Client: The target is a bacterial cupin: MQPLDDTERLVVNHKDGRYEPFALDGKEEAGQTVLQLDDAMPLGTGFHIYRMAPGAVTTAHEHPTGEHFYVIDGDLQDHDGYEYKAGDLVYLKPGSVHNSTTREGCTLVVFLEAAENTL

The starting nanobody, numbered sequentially, is: EVQLVESGGGLVQPGGSLRLSCAASGVTRRPIQVGWFRQAPGKGREFVATHDSTDSTDRTNYADSVKGRFTISRDNAGNSVYLQMNSLRAEDTAVYYCLFNTYDSENLLLGAAYWGQGTQVTVSS

Predicted complex (target, then binder):
């Protein structure tokens, strides 16, 4: 088998990658940044790292293709009071609608096939 | 040194109103987010309201449980934030904490988040 070349392997470490401000519909989501793995995909889609600063609140949104995420560290609470913790592996099914907050900040691995819909 | 001091808490009957204030000192960067969280006895601290102000956004966010009853505001200088609480209910009883979030110029999301020491709100019939 031939070795993989640099065009076939994309690697980033969440501790030393370059985070970008996240925006929906041209409006920055305050305190929210994305480490995009595959820059051929729209920011905040595909497999990426999502960081929320302490006190950050996501806009209420819908996941038309669902959302998978893993909590690397920190705290995260949904609008209905559900508390996620580090080590949780989560699937929110297509059509789910929520917003989330963090008290101390958090870092998530996220997979989205399509961009979120704001409400 | 940034310090946040909340005031305006107290004891109030259900249906009453209170206005909370949070004064910041030592703020050297304009906060991009200010807000209020609360902690009821035996519970974790929960989101109440925030005001996000960046170059591309000027938005308020409210927890579903307080929408229509609470209003967040801030002064023009951005050193004070307020929470007008109307139609208070027993479940609003909590210690209320203000939050100022300023970005570090070198790392936007590892910037300083500052919390006040809290002010007690008690809604009792």

Consultant: None of these binders has been made or tested; structures and binding effects alike are predictions.

Client: The first mutant is R to G at position 59, in CDR2. The arginine forms a salt bridge with target E29 and a hydrogen bond with target T59. Does this help or hurt?

Consultant: It hurts predicted binding badly, leaving no reliable binding mode. Glycine has no side chain to make either bond, so the arginine is probably an anchor.

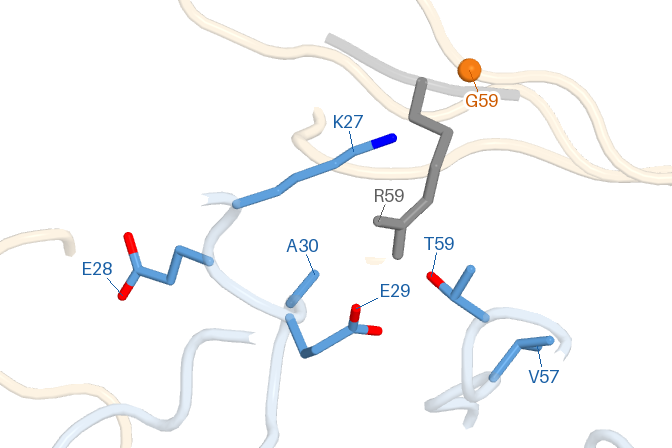
R to G at position 59 near target E29 and T59, with the old side chain gray, the new orange and the target blue. These views use one predicted model apiece and draw its polar contacts as dashes; the text counts only contacts that most of the models share.

Client: Next are Q to I at position 33 and N to V at 101. The glutamine grazes target P54 through V57; the asparagine hydrogen-bonds to P54's backbone. Is binding more or less avid?

Consultant: More avid, the predictions suggest, making this the current lead. Binder I33 rests against target A30, G55 and A56, while V101 gives up the hydrogen bond. Binder R59 and Y103 gain bonds to target V57's backbone and E28, respectively. Isoleucine plausibly suits that small, nonpolar patch, though neither mutation is isolated.

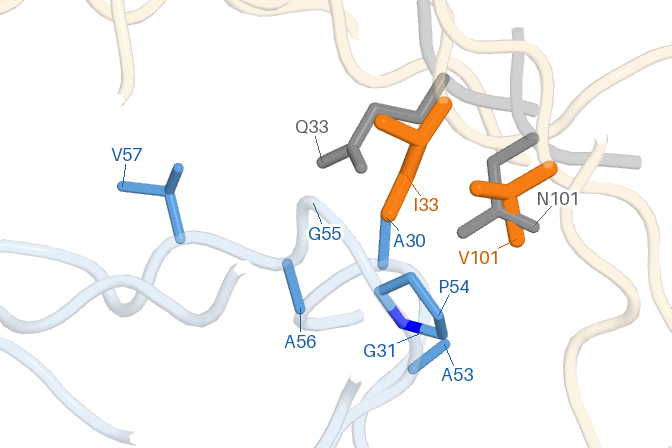
Q to I at 33 and N to V at 101, near target A30 and A53 through V57.

Client: Is L to Q at position 109 tolerated? This CDR3 leucine lies against target Y19, E20 and P21.

Consultant: No, predicted affinity collapses and the docking becomes uncertain. A polar amide is probably a poor partner for the tyrosine and proline rings.

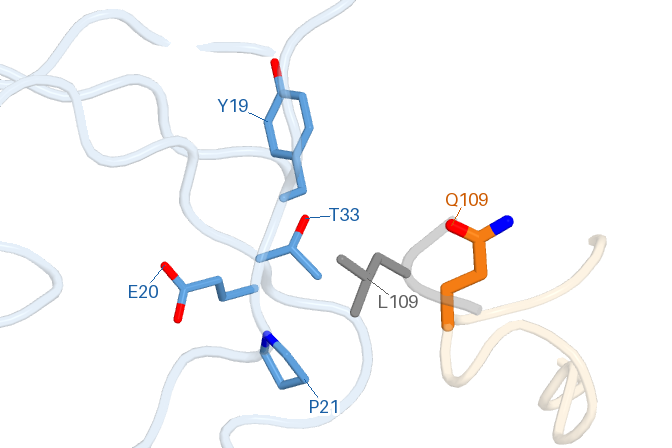
L to Q at 109, overlaid on the lead's pose near target Y19 and P21.

Client: Claim: I to L at position 33, which contacts target A30, G55 and A56, beats the current lead. Agree?

Consultant: Disagree; it is predicted to bind far worse. Leucine keeps only the G55 contact. It is just as large and hydrophobic but branches farther from the backbone, so shape seems to matter.

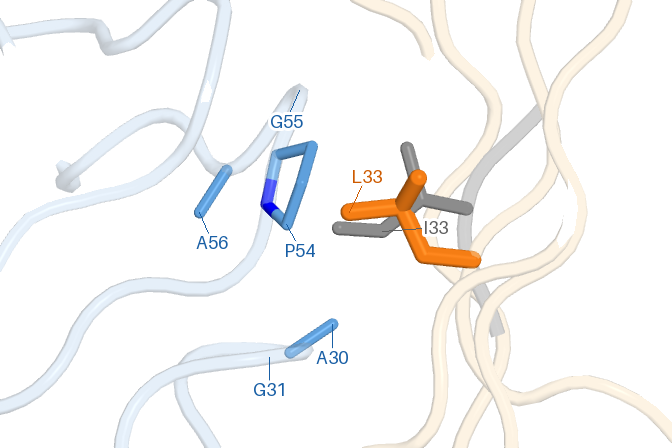
I to L at 33, near target A30, G55 and A56.

Client: Take T to F at position 50, T to K at 57 and L to Y at 110. The originals, respectively, brush target G55 and V57, hydrogen-bond to E28's backbone, and contact R51. Does the hold weaken?

Consultant: Yes, the modelled hold is greatly reduced, with no dependable pose. All three side chains grow, so crowding is possible, but no culprit can be singled out.

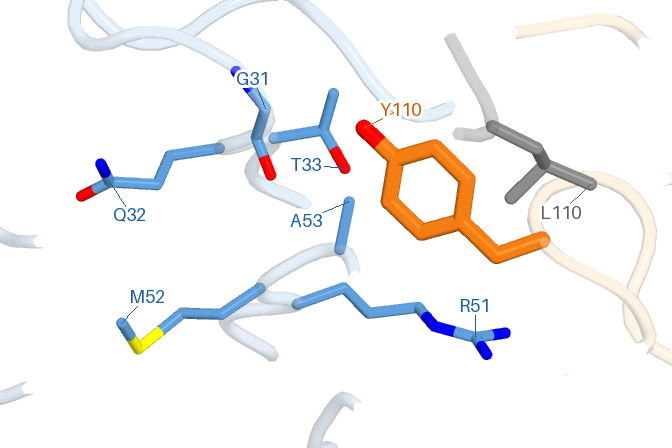
L to Y at 110, near target T33 and R51.

Client: Does G to V at position 111 help or hurt? The glycine only skims target A53.

Consultant: It helps predicted binding and becomes the current lead. Valine settles against A53, probably filling a gap with nonpolar surface, although binder L109 and L110 lose contact with target E20 and R51, respectively.

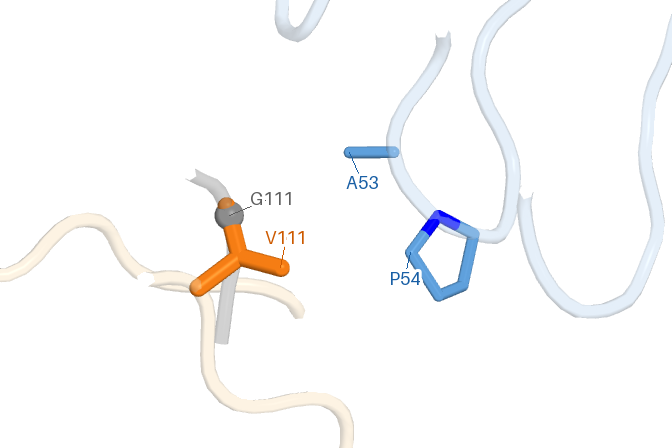
G to V at 111, beside target A53 and P54.

Client: Now T to M at position 50, S to E at 56 and V to L at 101. The threonine brushes target G55 and V57, the serine hydrogen-bonds to E28's backbone, and the valine grazes A53 and P54. More or less avid?

Consultant: Much less avid in the prediction, with no convincing complex. Target E28 and E29 might repel the added glutamate, or the larger residues might not fit.

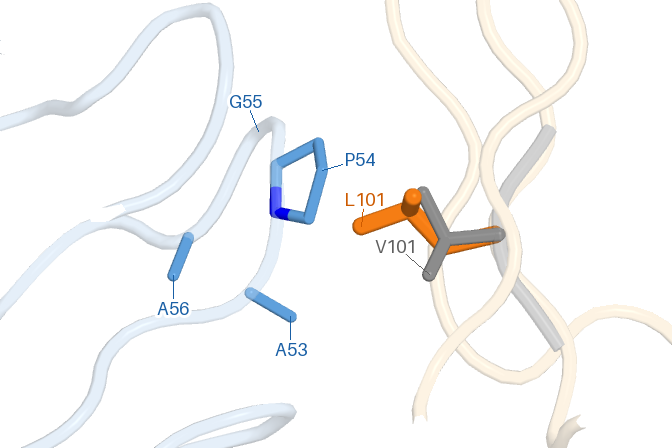
V to L at 101, overlaid on the lead's pose near target A53 and P54.

Client: Consider D to M at position 52, R to K at 59 and L to V at 109. The aspartate touches target A30, the arginine bonds to E29, V57 and T59, and the leucine touches Y19. Is affinity preserved?

Consultant: No, predicted affinity falls, even though methionine adds target A56 and V57 and valine still meets Y19. Lysine keeps the E29 and T59 bonds but misses V57's backbone. Arginine's extra hydrogen-bond donors may matter, though any of the three could be responsible.

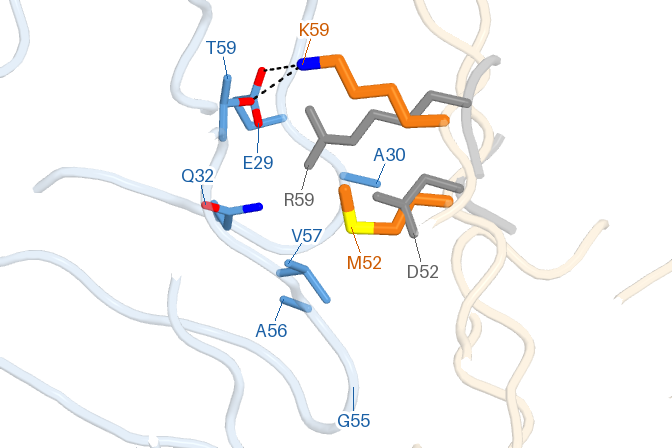
R to K at 59 and D to M at 52, near target E29, A30, V57 and T59.

Client: Claim: T to R at position 57, R to Y at 59 and V to L at 101 make a better binder. The threonine skims target K27 and E28, the arginine bonds to E29, V57 and T59, and the valine grazes A53 and P54.

Consultant: Disagree; computed binding is far worse and the placement unreliable. Tyrosine cannot form the salt bridge with target E29, a likely cause, though not an isolated one.

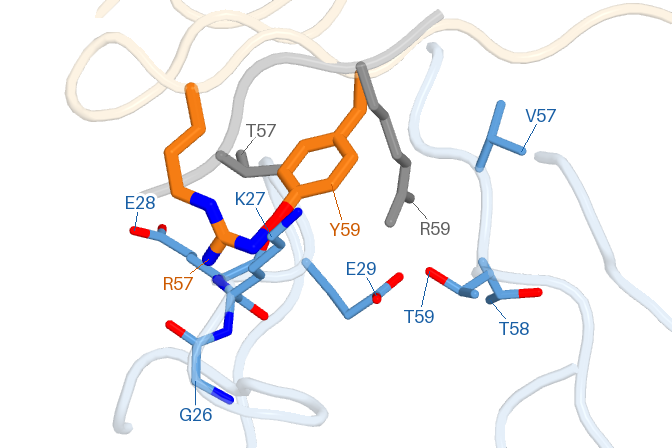
R to Y at 59 and T to R at 57, overlaid on the lead's pose near target K27 through E29.

Client: Does I to A at position 33 loosen the hold? The isoleucine still sits on target A30, G55 and A56.

Consultant: Yes, the predicted hold weakens drastically, and no trustworthy pose emerges. Alanine is presumably too short to cover the patch. Together with the leucine result, this suggests both size and shape count.

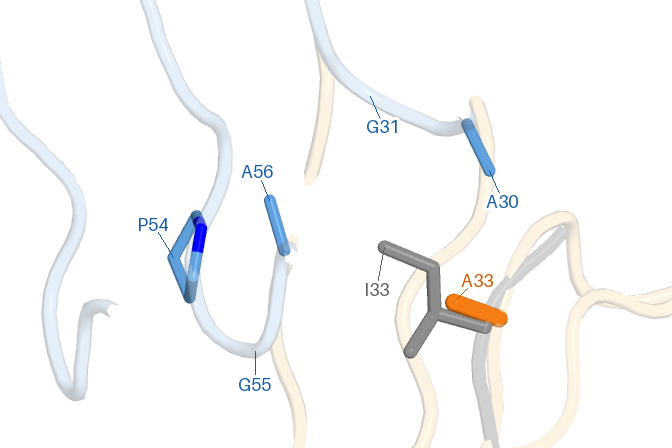
I to A at 33, overlaid on the lead's pose near target A30, G55 and A56.

Client: What about L to F at position 110, which now has no lasting target contact? Help or hurt?

Consultant: Neither, by prediction, so the current lead stands. The ring only brushes target R51, probably too lightly to matter.

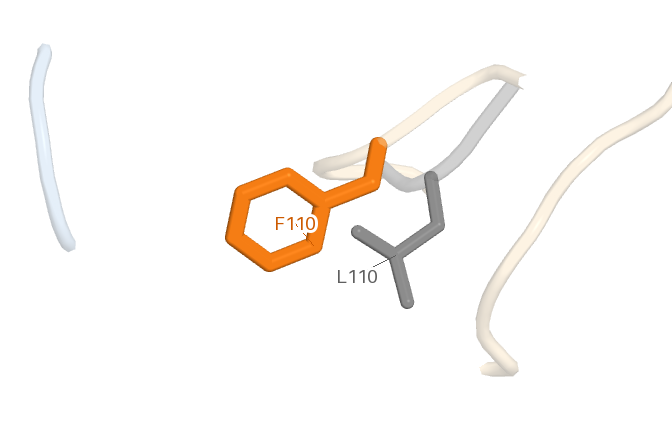
L to F at 110, with no target residue close enough to draw.

Client: Pair L to F at position 110 with V to M at 34, which also lacks steady target contact. More or less avid?

Consultant: Apparently neither; modelled binding looks unchanged, and the current lead stays. Methionine makes no stable contact. Phenylalanine now leans on target R51, but that seems insufficient.

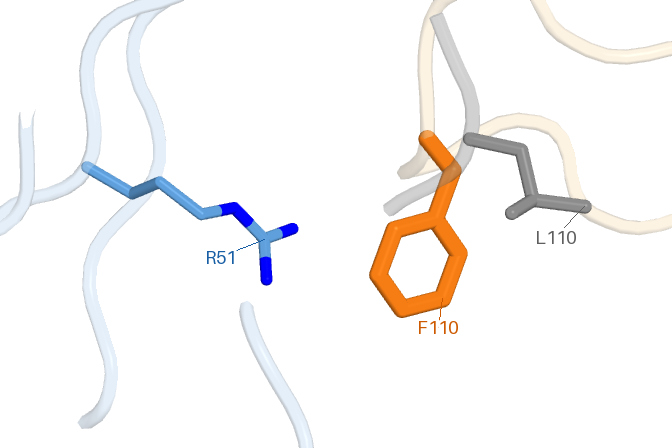
L to F at 110, beside target R51.

Client: Are L to V at position 109 and A to Y at 113 tolerated? The leucine touches target Y19, and the alanine P54.

Consultant: No, much of the predicted affinity is lost. Both new residues keep the same partners, so the contacts don't explain it.

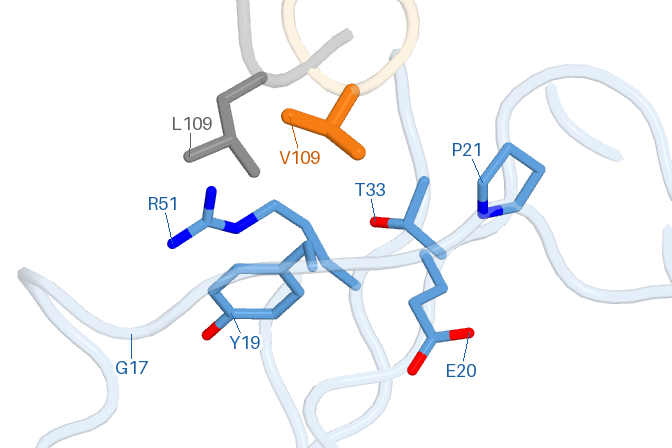
L to V at 109, near target Y19 and P21.

Client: Claim: D to T at position 52, L to Y at 108 and L to V at 109 improve binding. Position 52 touches target A30, 108 has no steady partner, and 109 touches Y19.

Consultant: Disagree; it is expected to bind far worse, despite keeping those contacts and adding tyrosine against target P21. Valine at 109 recurs in three weaker mutants, which is suspicious, but it never appears alone.

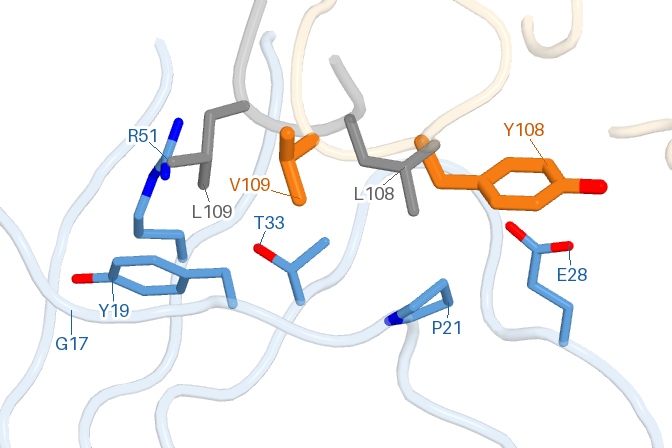
L to V at 109 and L to Y at 108, near target Y19 and P21.

Client: Next come S to G at position 56, L to I at 99 and V to T at 101. The serine bonds to target E28's backbone, the leucine skims P54 and G55, and the valine grazes A53 and P54. Is the hold reduced?

Consultant: No, the computed hold is about the same, so the current lead remains. Glycine loses its contact, while isoleucine meets target P54 and threonine hydrogen-bonds to its backbone. Gains and losses may cancel.

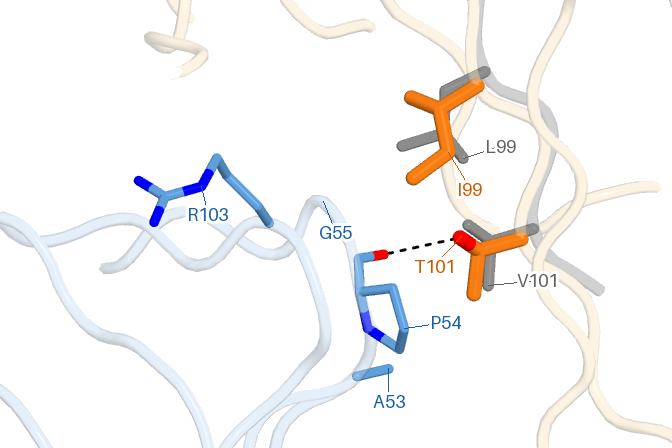
L to I at 99 and V to T at 101, near target P54.

Client: Do E to D at position 106, L to G at 109 and L to F at 110 help or hurt? Of these, only 109 has a steady contact, with target Y19.

Consultant: They help predicted binding, and this becomes the current lead. Binder D106 forms a salt bridge with target R18, G109's backbone hydrogen-bonds to R51, and F110 lies against Y19 and R51. Binder N107 also bonds to the backbones of target G17 and Y19.

Glycine may let the loop resettle so that phenylalanine takes over the packing on target Y19. Phenylalanine alone was neutral, so the gain seems to need one or both companions.

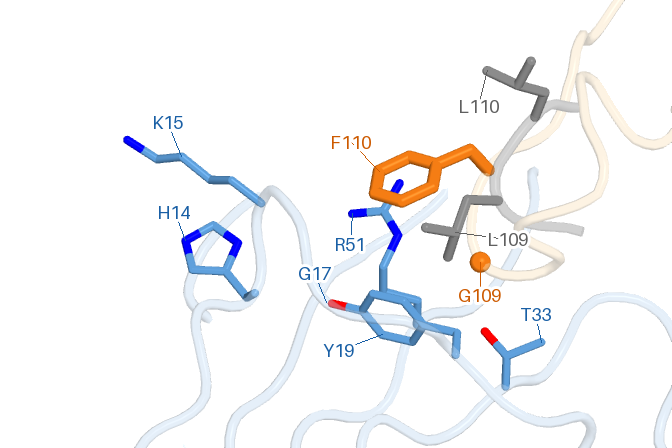
L to G at 109 and L to F at 110, near target Y19 and R51.

Client: Take R to T at position 59 and D to G at 106, whose side chains form salt bridges with target E29 and R18, respectively. More or less avid?

Consultant: Far less avid, as modelled. Threonine bonds to target K27 instead, and glycine makes no lasting contact. The binder shifts, and its S56 and Y103 lose their bonds to target E28. Removing both charge pairs probably unmoors it.

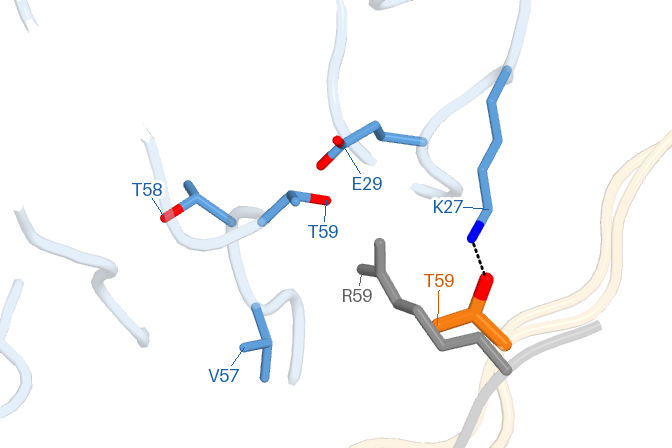
R to T at 59, near target K27, E29 and T59.

Client: Is D to W at position 52 tolerated? The aspartate touches target A30.

Consultant: No, predicted affinity drops. Tryptophan spreads over target E29, A30 and V57, but binder R59 and N61 lose their interactions with V57. The bulky ring seems to displace useful contacts.

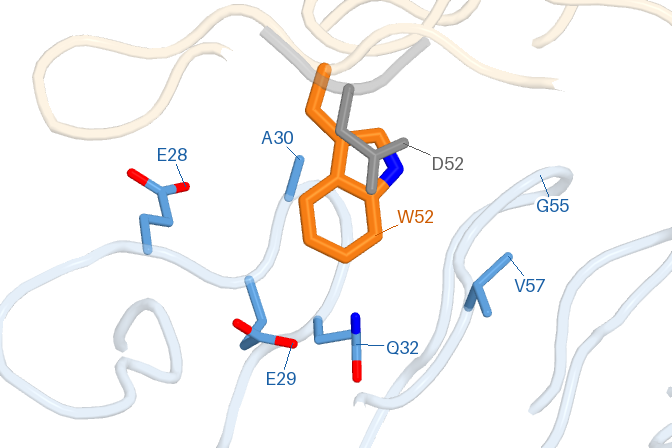
D to W at 52, near target E29, A30 and V57.

Client: Which design is best overall?

Consultant: The one carrying I33, V101, D106, G109, F110 and V111, predicted to bind far better than the start: EVQLVESGGGLVQPGGSLRLSCAASGVTRRPIIVGWFRQAPGKGREFVATHDSTDSTDRTNYADSVKGRFTISRDNAGNSVYLQMNSLRAEDTAVYYCLFVTYDSDNLGFVAAYWGQGTQVTVSS

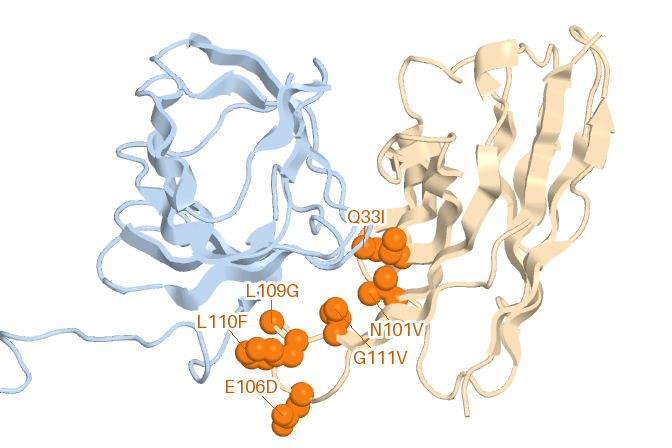
The final complex, target pale blue and binder pale orange, with changed side chains as orange spheres.

Client: What does this target want from a binder?

Consultant: The predictions favor arginine at binder position 59, reaching target E29, V57 and T59; isoleucine at 33, fitting A30, G55 and A56; and valine at 111, against A53. In CDR3 they favor acidic D106, flexible G109 and aromatic F110 as a set, facing target R18, Y19 and R51. Binder framework residues F37, R45 and F47, never varied, cover target G55, V57, T101 and R103.

They disfavor replacing the arginine at 59, leucine or alanine at 33, glutamine at 109 and tryptophan at 52. Valine at 109, leucine at 101 and larger residues at 50 are suspect, though only seen in combinations. Extra contacts alone do not ensure better predicted binding.